# Reading an antibody interface on a WYL domain-containing protein, mutation by mutation

The target was a WYL domain-containing protein from the bacterium *Phaeobacter* sp. 11ANDIMAR09. The antibody covered a helical surface that mixed greasy patches with polar and charged side chains. Both the structures and the effects on binding were computed from models, and no experiment has tested them.

Target sequence: MKRPFSQFLRLVWIDSRLEQGTINRSDIAAAFGMSIPQASNDLKAYQTDHPNRIEYDHRAKTYQRPHRTKPAYPQHLRLQVQTTVHAVNTHREAAQ

Starting binder, heavy and light variable domains: VH: EVQLQQSGAELVKPGASVKLSCTASGFFFLLQIEHWVKQRPEQGLEWIGRIIAMLGLIKYDPKFQGKATITADTSSNTAYLQLSSLTSEDTAVYYCARFGILAYWGQGTTLTVSS VL: DIVLTQSQKFMSTSVGDRVSVTCKASQNLNYYLAWYQQKPGQSPKALIYSAKNRFSGVPDRFTGSGSGTDFTLTISNVQSEDLAEYFCQQDSSSISTFGGGTKLEIK

Residues were numbered sequentially along each chain. At the start, the heavy chain lay mainly over the target's Phe5, Leu77, Gln80, Thr83, Thr84, Ala87 and His91. The light chain covered the target's Arg17, Gln20, Gln75, Arg78, Leu79, Gln82, His86 and Thr90. The starting design was the first incumbent.

## Step 1: heavy-chain p.Leu31Val and light-chain p.Phe55Asp

Heavy-chain Leu31 (CDR-H1) packed against the target's Thr84, and light-chain Phe55 (CDR-L2) against its Leu79. The binder bearing both mutations was predicted to engage the target far less tightly than the incumbent, which stayed in place. The variant's pose was too uncertain to read contacts from. Aspartate's charge probably suited Leu79 poorly, though the pair was not separated.

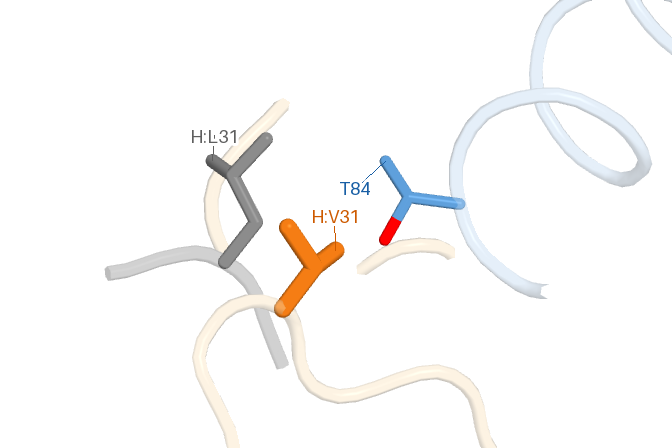
Heavy-chain p.Leu31Val, with the old side chain in gray, the new one in orange and the target's Thr84 in blue. These views use one predicted model apiece and draw its polar contacts as dashes; the description keeps to bonds found in a majority of the models.

## Step 2: heavy-chain p.Arg50Ser and light-chain p.Tyr31Pro, p.Tyr32Lys and p.Ser94Tyr

Heavy-chain Arg50 (CDR-H2) only grazed the target's Ala87 and His91. In the light chain, Tyr31 (CDR-L1) packed on the target's Arg17 and Gln20, Tyr32 (CDR-L1) packed on and hydrogen-bonded to His86, and Ser94 (CDR-L3) packed on Thr90. Predicted affinity fell far below the incumbent's, so the incumbent was kept. No reliable pose emerged, and the damage could not be assigned to any one mutation.

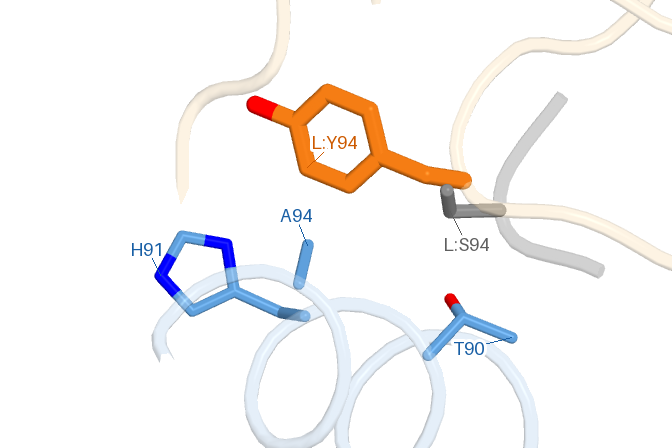
Light-chain p.Ser94Tyr beside the target's Thr90, His91 and Ala94.

## Step 3: light-chain p.Asn53Leu

Light-chain Asn53 (CDR-L2) made only slight contact with the target's Glu19 and Gln20. What was modeled here was a single mutation, and it appeared to enhance binding; the variant became the incumbent. Leu53 touched the same two residues just as lightly, while light-chain Tyr49 gained a hydrogen bond to the target's Gln75. These contacts explained the predicted gain only in part.

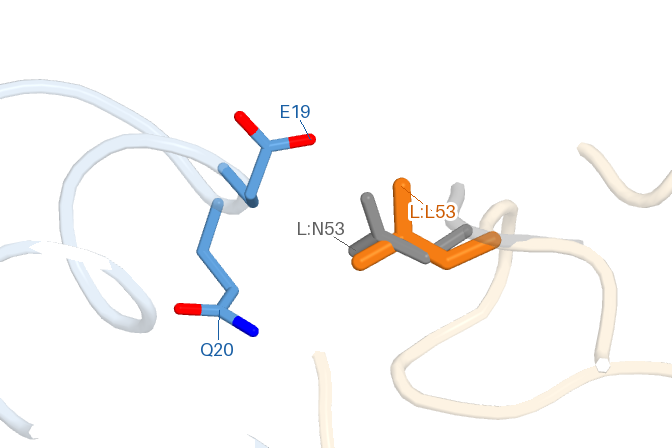
Light-chain p.Asn53Leu near the target's Glu19 and Gln20.

## Step 4: light-chain p.Ser92Lys

The backbone of light-chain Ser92 (CDR-L3) hydrogen-bonded to the target's His86. The predicted result for this variant was parity with the incumbent, which was retained. Lys92 kept the backbone bond, which probably explains why changing the side chain mattered so little.

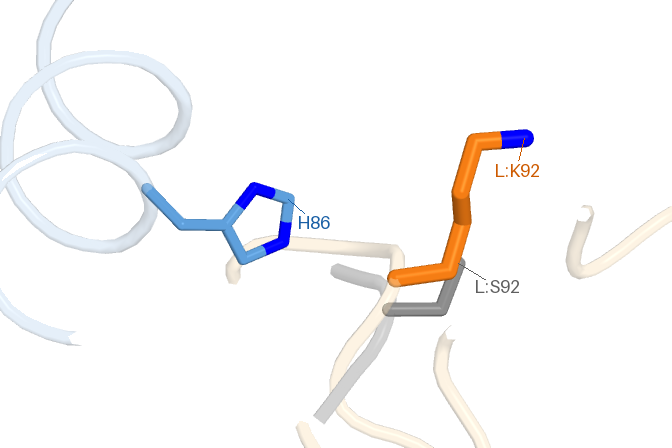
Light-chain p.Ser92Lys beside the target's His86.

## Step 5: heavy-chain p.Arg50Asn and p.Ile101His

Arg50 still grazed the target's Ala87 and His91, while heavy-chain Ile101 (CDR-H3) packed on its Thr83. The binder bearing both mutations was predicted to engage the target less tightly than the incumbent, which remained. Asn50 touched only His91, and His101 shifted to Leu79. A more polar side chain against leucine may have contributed, but the two effects were not isolated.

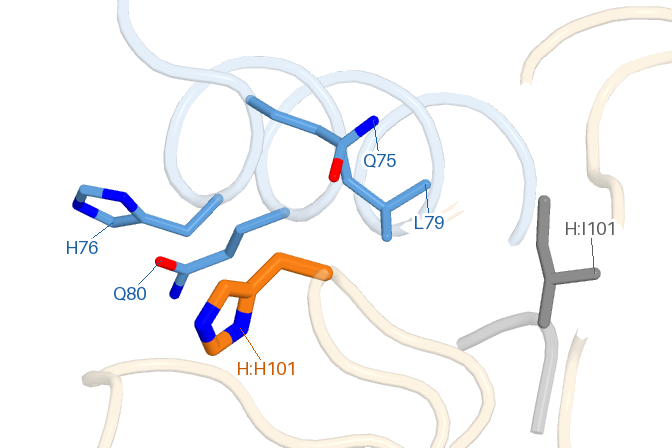
Heavy-chain p.Ile101His with the target's Gln75, His76, Leu79 and Gln80, the old binder laid onto the new pose.

## Step 6: heavy-chain p.Ile33Phe, p.Arg50Leu and p.Gly100Ser, and light-chain p.Tyr31Phe

Heavy-chain Ile33 (CDR-H1) brushed the target's Thr83, Thr84 and Ala87; Arg50 brushed Ala87 and His91; and Gly100 (CDR-H3) brushed Thr83. Light-chain Tyr31 packed on Gln20. Predicted affinity decreased relative to the incumbent, which was kept. Yet all four new residues packed on the target: Phe33 on Thr84 and Ala87, Leu50 on His91, Ser100 on Thr83 with a hydrogen bond, and Phe31 on Arg17 and Gln20. Contacts lost elsewhere, including heavy-chain Phe29 on Leu77 and light-chain Tyr49 on Gln75, may have outweighed them.

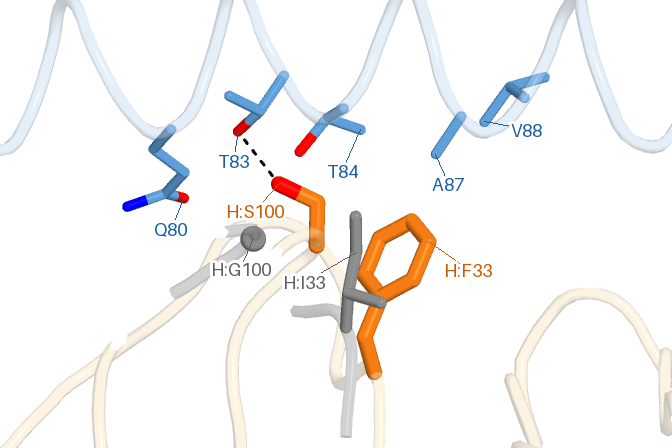
Heavy-chain p.Ile33Phe and p.Gly100Ser with the target's Gln80, Thr83, Thr84, Ala87 and Val88.

## Step 7: heavy-chain p.Leu30Phe and light-chain p.Phe55Leu, p.Ser92Lys and p.Ser94Ala

Heavy-chain Leu30 (CDR-H1) packed on the target's Leu9. In the light chain, Phe55 packed on Leu79, Ser92 made its backbone bond to His86, and Ser94 packed on Thr90. Together, the mutations appeared in the model to enhance binding, and all four were carried forward. Phe30 now packed on both Phe5 and Leu9, a plausible benefit of a larger aromatic side chain. Leu55 touched Leu79 more lightly, Lys92 and Ala94 kept their contacts, and the backbone of Gly100 gained a hydrogen bond to Thr83. Since p.Ser92Lys alone had been neutral, the gain probably lay with the others.

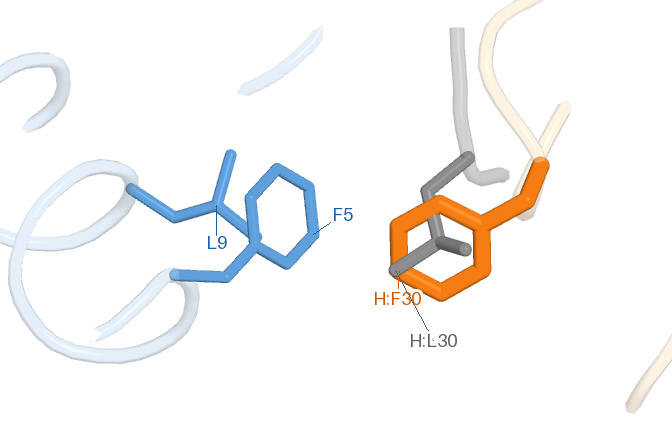
Heavy-chain p.Leu30Phe against the target's Phe5 and Leu9.

## Step 8: heavy-chain p.Phe99Gly and light-chain p.Ser96Tyr

Heavy-chain Phe99 (CDR-H3) packed on the target's Gln80, whereas light-chain Ser96 (CDR-L3) had no lasting contact. The predicted result was a gain over the incumbent, and this variant replaced it. Gly99 touched nothing and Tyr96 only skimmed Ala87. However, heavy-chain Leu55 now packed on the target's Val88, Lys59 on His91 and Ile101 on Thr83. Removing a bulky side chain may have let its neighbors settle closer, although some light-chain hydrogen bonds were lost.

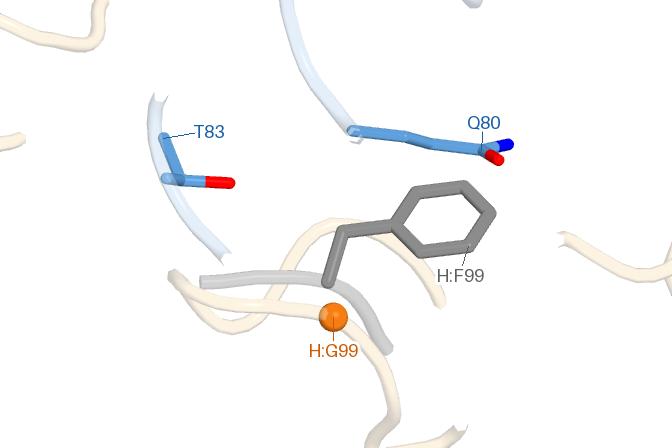
Heavy-chain p.Phe99Gly near the target's Gln80 and Thr83.

## Step 9: heavy-chain p.Gly100Val and light-chain p.Tyr49Gln, p.Lys52Ser and p.Asp91Asn

Gly100 lightly touched the target's Thr83, Thr84 and Ala87. In the light chain, Tyr49 (framework) packed on Leu79 and Thr83, the Lys52 side chain (CDR-L2) packed on Gln20 and hydrogen-bonded to its backbone, and the Asp91 backbone (CDR-L3) bonded to His86. The binder bearing these mutations was predicted to engage the target far less tightly than the incumbent, which stayed. Its pose was unreliable, so the contacts offered no explanation.

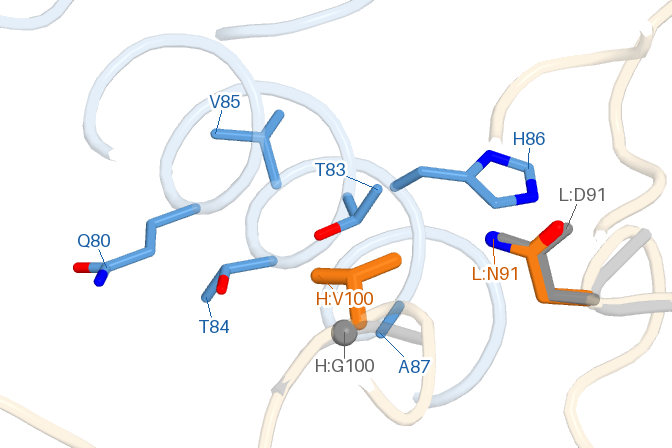
Heavy-chain p.Gly100Val and light-chain p.Asp91Asn with the target's Gln80, Thr83, Thr84, Val85, His86 and Ala87, the variant laid onto the earlier design's pose.

## Step 10: heavy-chain p.Tyr104Ser

Heavy-chain Tyr104 (CDR-H3) just reached the target's Gln80. Predicted affinity matched the incumbent's, and the incumbent was kept. Ser104 lost that touch, but there had been little contact to lose.

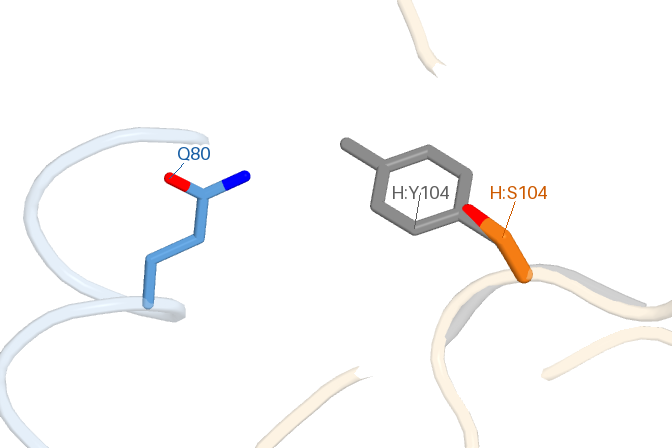
Heavy-chain p.Tyr104Ser near the target's Gln80.

## Step 11: light-chain p.Tyr32Asp

Light-chain Tyr32 packed on the target's His86. In the model, the mutation appeared to leave binding unaffected, and the incumbent was retained. Asp32 hydrogen-bonded to His86, so a polar contact had probably stood in for the aromatic one.

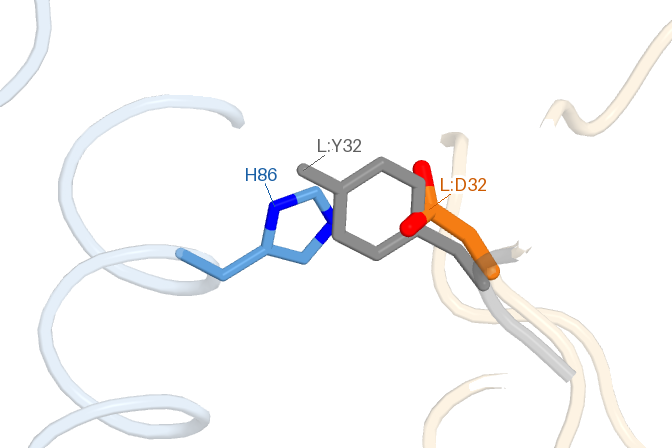
Light-chain p.Tyr32Asp beside the target's His86.

## Step 12: heavy-chain p.Phe29Thr and p.Arg50Val, and light-chain p.Tyr49Asn and p.Leu53Lys

Heavy-chain Phe29 (CDR-H1) packed on the target's Leu77, Gln80, Val81 and Thr84, and Arg50 hydrogen-bonded to His91. Light-chain Tyr49 packed on Leu79 and Thr83, and Leu53 on Glu19. The predicted result was a large loss relative to the incumbent, which remained. Thr29 kept only Gln80, Val50 packed on His91, Asn49 kept only Leu79, and Lys53 barely met Glu19. The smaller, more polar Thr29 probably covered the greasy patch poorly, but it was one change among four.

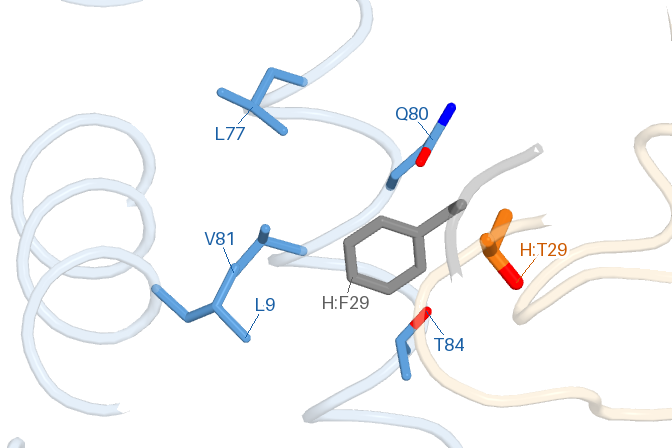
Heavy-chain p.Phe29Thr with the target's Leu9, Leu77, Gln80, Val81 and Thr84.

## Step 13: heavy-chain p.Phe27Leu and p.Gly100His, and light-chain p.Tyr49Ala and p.Ser56Thr

Heavy-chain Phe27 (CDR-H1) skimmed the target's Gln80, and Gly100 skimmed Thr83, Thr84 and Ala87. Light-chain Tyr49 packed on Leu79 and Thr83, while Ser56 (CDR-L2) hydrogen-bonded to Gln75 through both backbone and side chain. The binder bearing these mutations was predicted to engage the target far less tightly than the incumbent, which was kept. Leu27 lost its contact, Ala49 kept only Leu79, and Thr56 preserved both bonds. His100 packed on Leu79, Gln80 and Thr83, but its bulk may have disturbed neighbors: Arg50 and Leu55 lost their contacts with His91 and Val88.

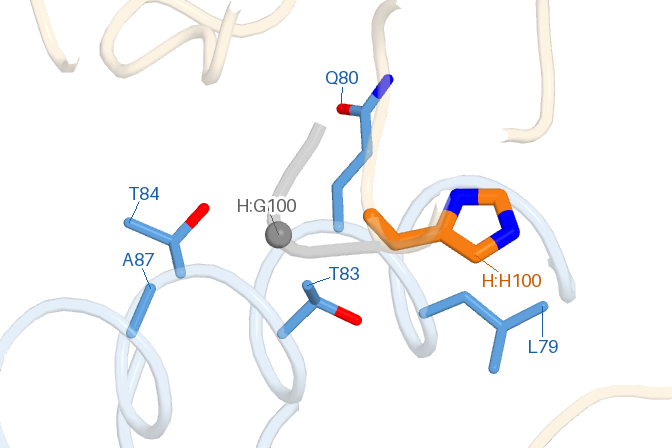
Heavy-chain p.Gly100His with the target's Leu79, Gln80, Thr83, Thr84 and Ala87.

## Step 14: heavy-chain p.Lys59Gln and light-chain p.Tyr32His, p.Tyr49Trp and p.Asp91Gly

Heavy-chain Lys59 (CDR-H2) packed on the target's His91. In the light chain, Tyr32 packed on His86, Tyr49 on Leu79 and Thr83, and the Asp91 backbone bonded to His86. Predicted affinity decreased relative to the incumbent, which stayed. Gln59 met His91 only weakly, but His32 still packed on His86, Trp49 added Gln82 to its contacts, and Gly91 kept the backbone bond. The contacts did not clearly explain the loss.

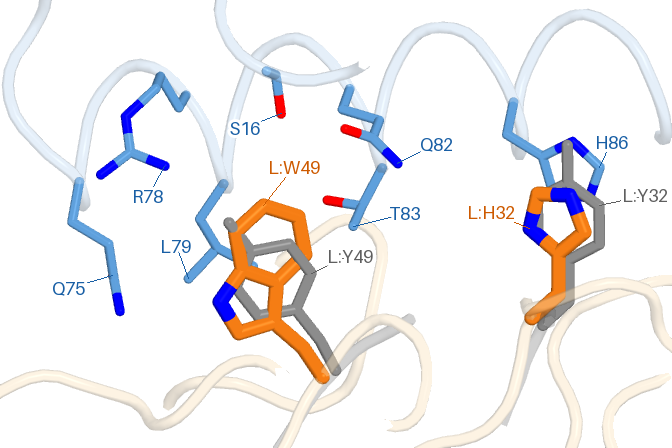
Light-chain p.Tyr49Trp and p.Tyr32His with the target's Ser16, Gln75, Arg78, Leu79, Gln82, Thr83 and His86.

## Step 15: heavy-chain p.Lys59Ser and light-chain p.Tyr49Leu

Lys59 packed on the target's His91, and Tyr49 on its Leu79 and Thr83. In the model, the pair appeared to impair binding severely, and the incumbent was retained. Ser59 hydrogen-bonded to His91 and Leu49 still packed on both its partners. Heavy-chain contacts from Phe29 to Leu77, Arg50 to His91 and Ile101 to Leu79 disappeared, which may account for part of the loss.

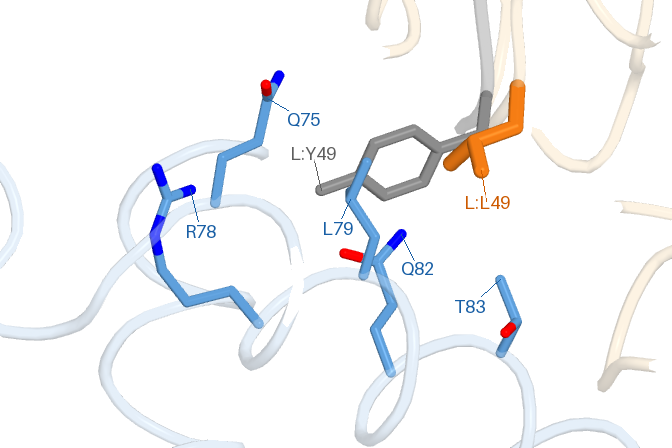
Light-chain p.Tyr49Leu with the target's Gln75, Arg78, Leu79, Gln82 and Thr83.

## Step 16: heavy-chain p.Ile52Ala and light-chain p.Leu55Ile

Heavy-chain Ile52 (CDR-H2) grazed the target's Val88, and light-chain Leu55 packed on its Leu79. The predicted result was parity with the incumbent, which was kept. Ala52 made no lasting contact, while Ile55 still packed on Leu79, as expected of a side chain so similar in size and greasiness. The hydrogen bond from Arg50 to His91 vanished without a predicted penalty.

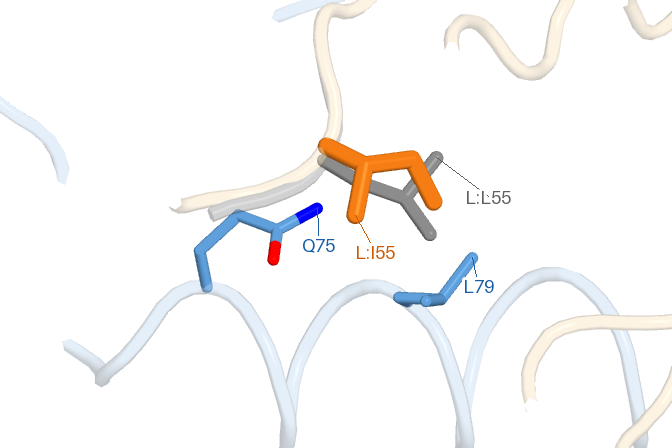
Light-chain p.Leu55Ile with the target's Gln75 and Leu79.

## Step 17: light-chain p.Tyr49Arg

Tyr49 packed on the target's Leu79 and Thr83. The binder bearing this single mutation was predicted to engage the target less tightly than the incumbent, which remained. Arg49 packed on Leu79 and hydrogen-bonded to Ser16 and Gln82, but it lost Thr83 and sat close to the target's Arg78. Repulsion between the two positive charges was a likely cause.

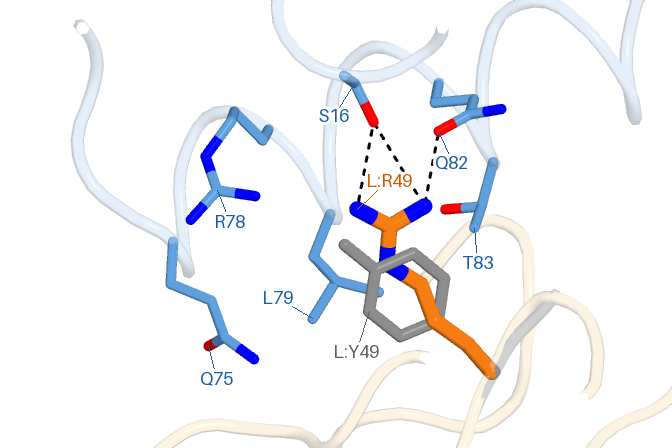
Light-chain p.Tyr49Arg with the target's Ser16, Gln75, Arg78, Leu79, Gln82 and Thr83.

## Step 18: heavy-chain p.Phe29Leu and light-chain p.Ser50Gln

Phe29 packed on the target's Leu77, Gln80, Val81 and Thr84, and light-chain Ser50 (CDR-L2) hydrogen-bonded to its Gln82. Predicted affinity matched the incumbent's, and no replacement was made. Leu29 kept only Leu77, while Gln50 packed on Gln82 and formed a backbone bond to Gln20. Leucine, still greasy, probably preserved enough of Phe29's role.

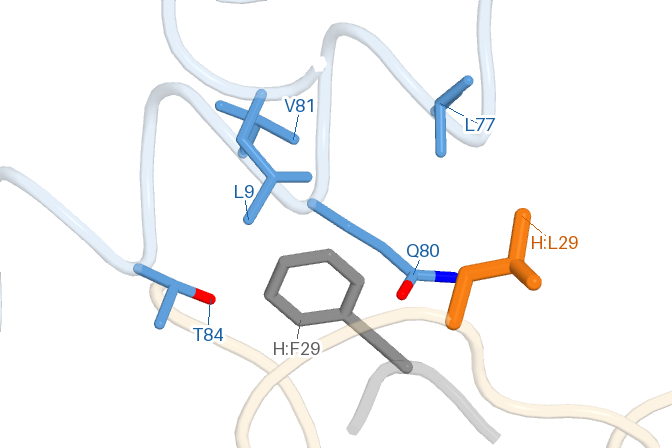
Heavy-chain p.Phe29Leu with the target's Leu9, Leu77, Gln80, Val81 and Thr84.

## The best design

The best design was the variant from Step 8, with predicted binding far stronger than the starting design's. It carried heavy-chain p.Leu30Phe and p.Phe99Gly, and light-chain p.Asn53Leu, p.Phe55Leu, p.Ser92Lys, p.Ser94Ala and p.Ser96Tyr.

Final binder, heavy and light variable domains: VH: EVQLQQSGAELVKPGASVKLSCTASGFFFFLQIEHWVKQRPEQGLEWIGRIIAMLGLIKYDPKFQGKATITADTSSNTAYLQLSSLTSEDTAVYYCARGGILAYWGQGTTLTVSS VL: DIVLTQSQKFMSTSVGDRVSVTCKASQNLNYYLAWYQQKPGQSPKALIYSAKLRLSGVPDRFTGSGSGTDFTLTISNVQSEDLAEYFCQQDKSAIYTFGGGTKLEIK

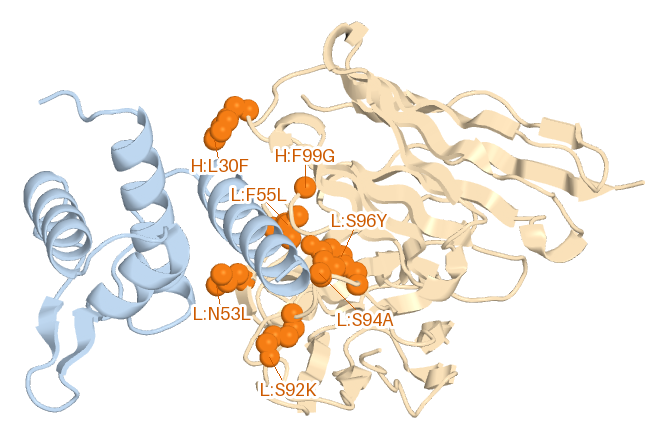
The whole final complex, with the target in pale blue, the binder in pale orange and the side chains that differ from the start as orange spheres.

## What this target wanted from a binder

The predictions favored greasy heavy-chain side chains over the target's hydrophobic patches: phenylalanine at 30, facing Phe5 and Leu9, and phenylalanine or leucine at 29, facing Leu77. On the light chain, leucine or isoleucine suited position 55 against Leu79, while aspartate there appeared only in a failed pair.

Light-chain Tyr49 was the position to protect. All six replacements came with predicted losses, though only arginine was tested alone; added positive charge near the target's Arg78 was best avoided. Heavy-chain Gly100 and Arg50 were also safer kept, with less certainty, because their replacements always came in losing groups. Arg50's bond to His91 did not itself seem essential.

Near His86, light-chain position 32 accepted tyrosine or aspartate, and position 92 tolerated lysine while its backbone made the contact. Leucine at light-chain 53 was favored on its own evidence. Glycine at heavy-chain 99 was favored only alongside light-chain Tyr96. The broader lesson was that new contacts did not guarantee better predicted binding when neighboring ones were lost.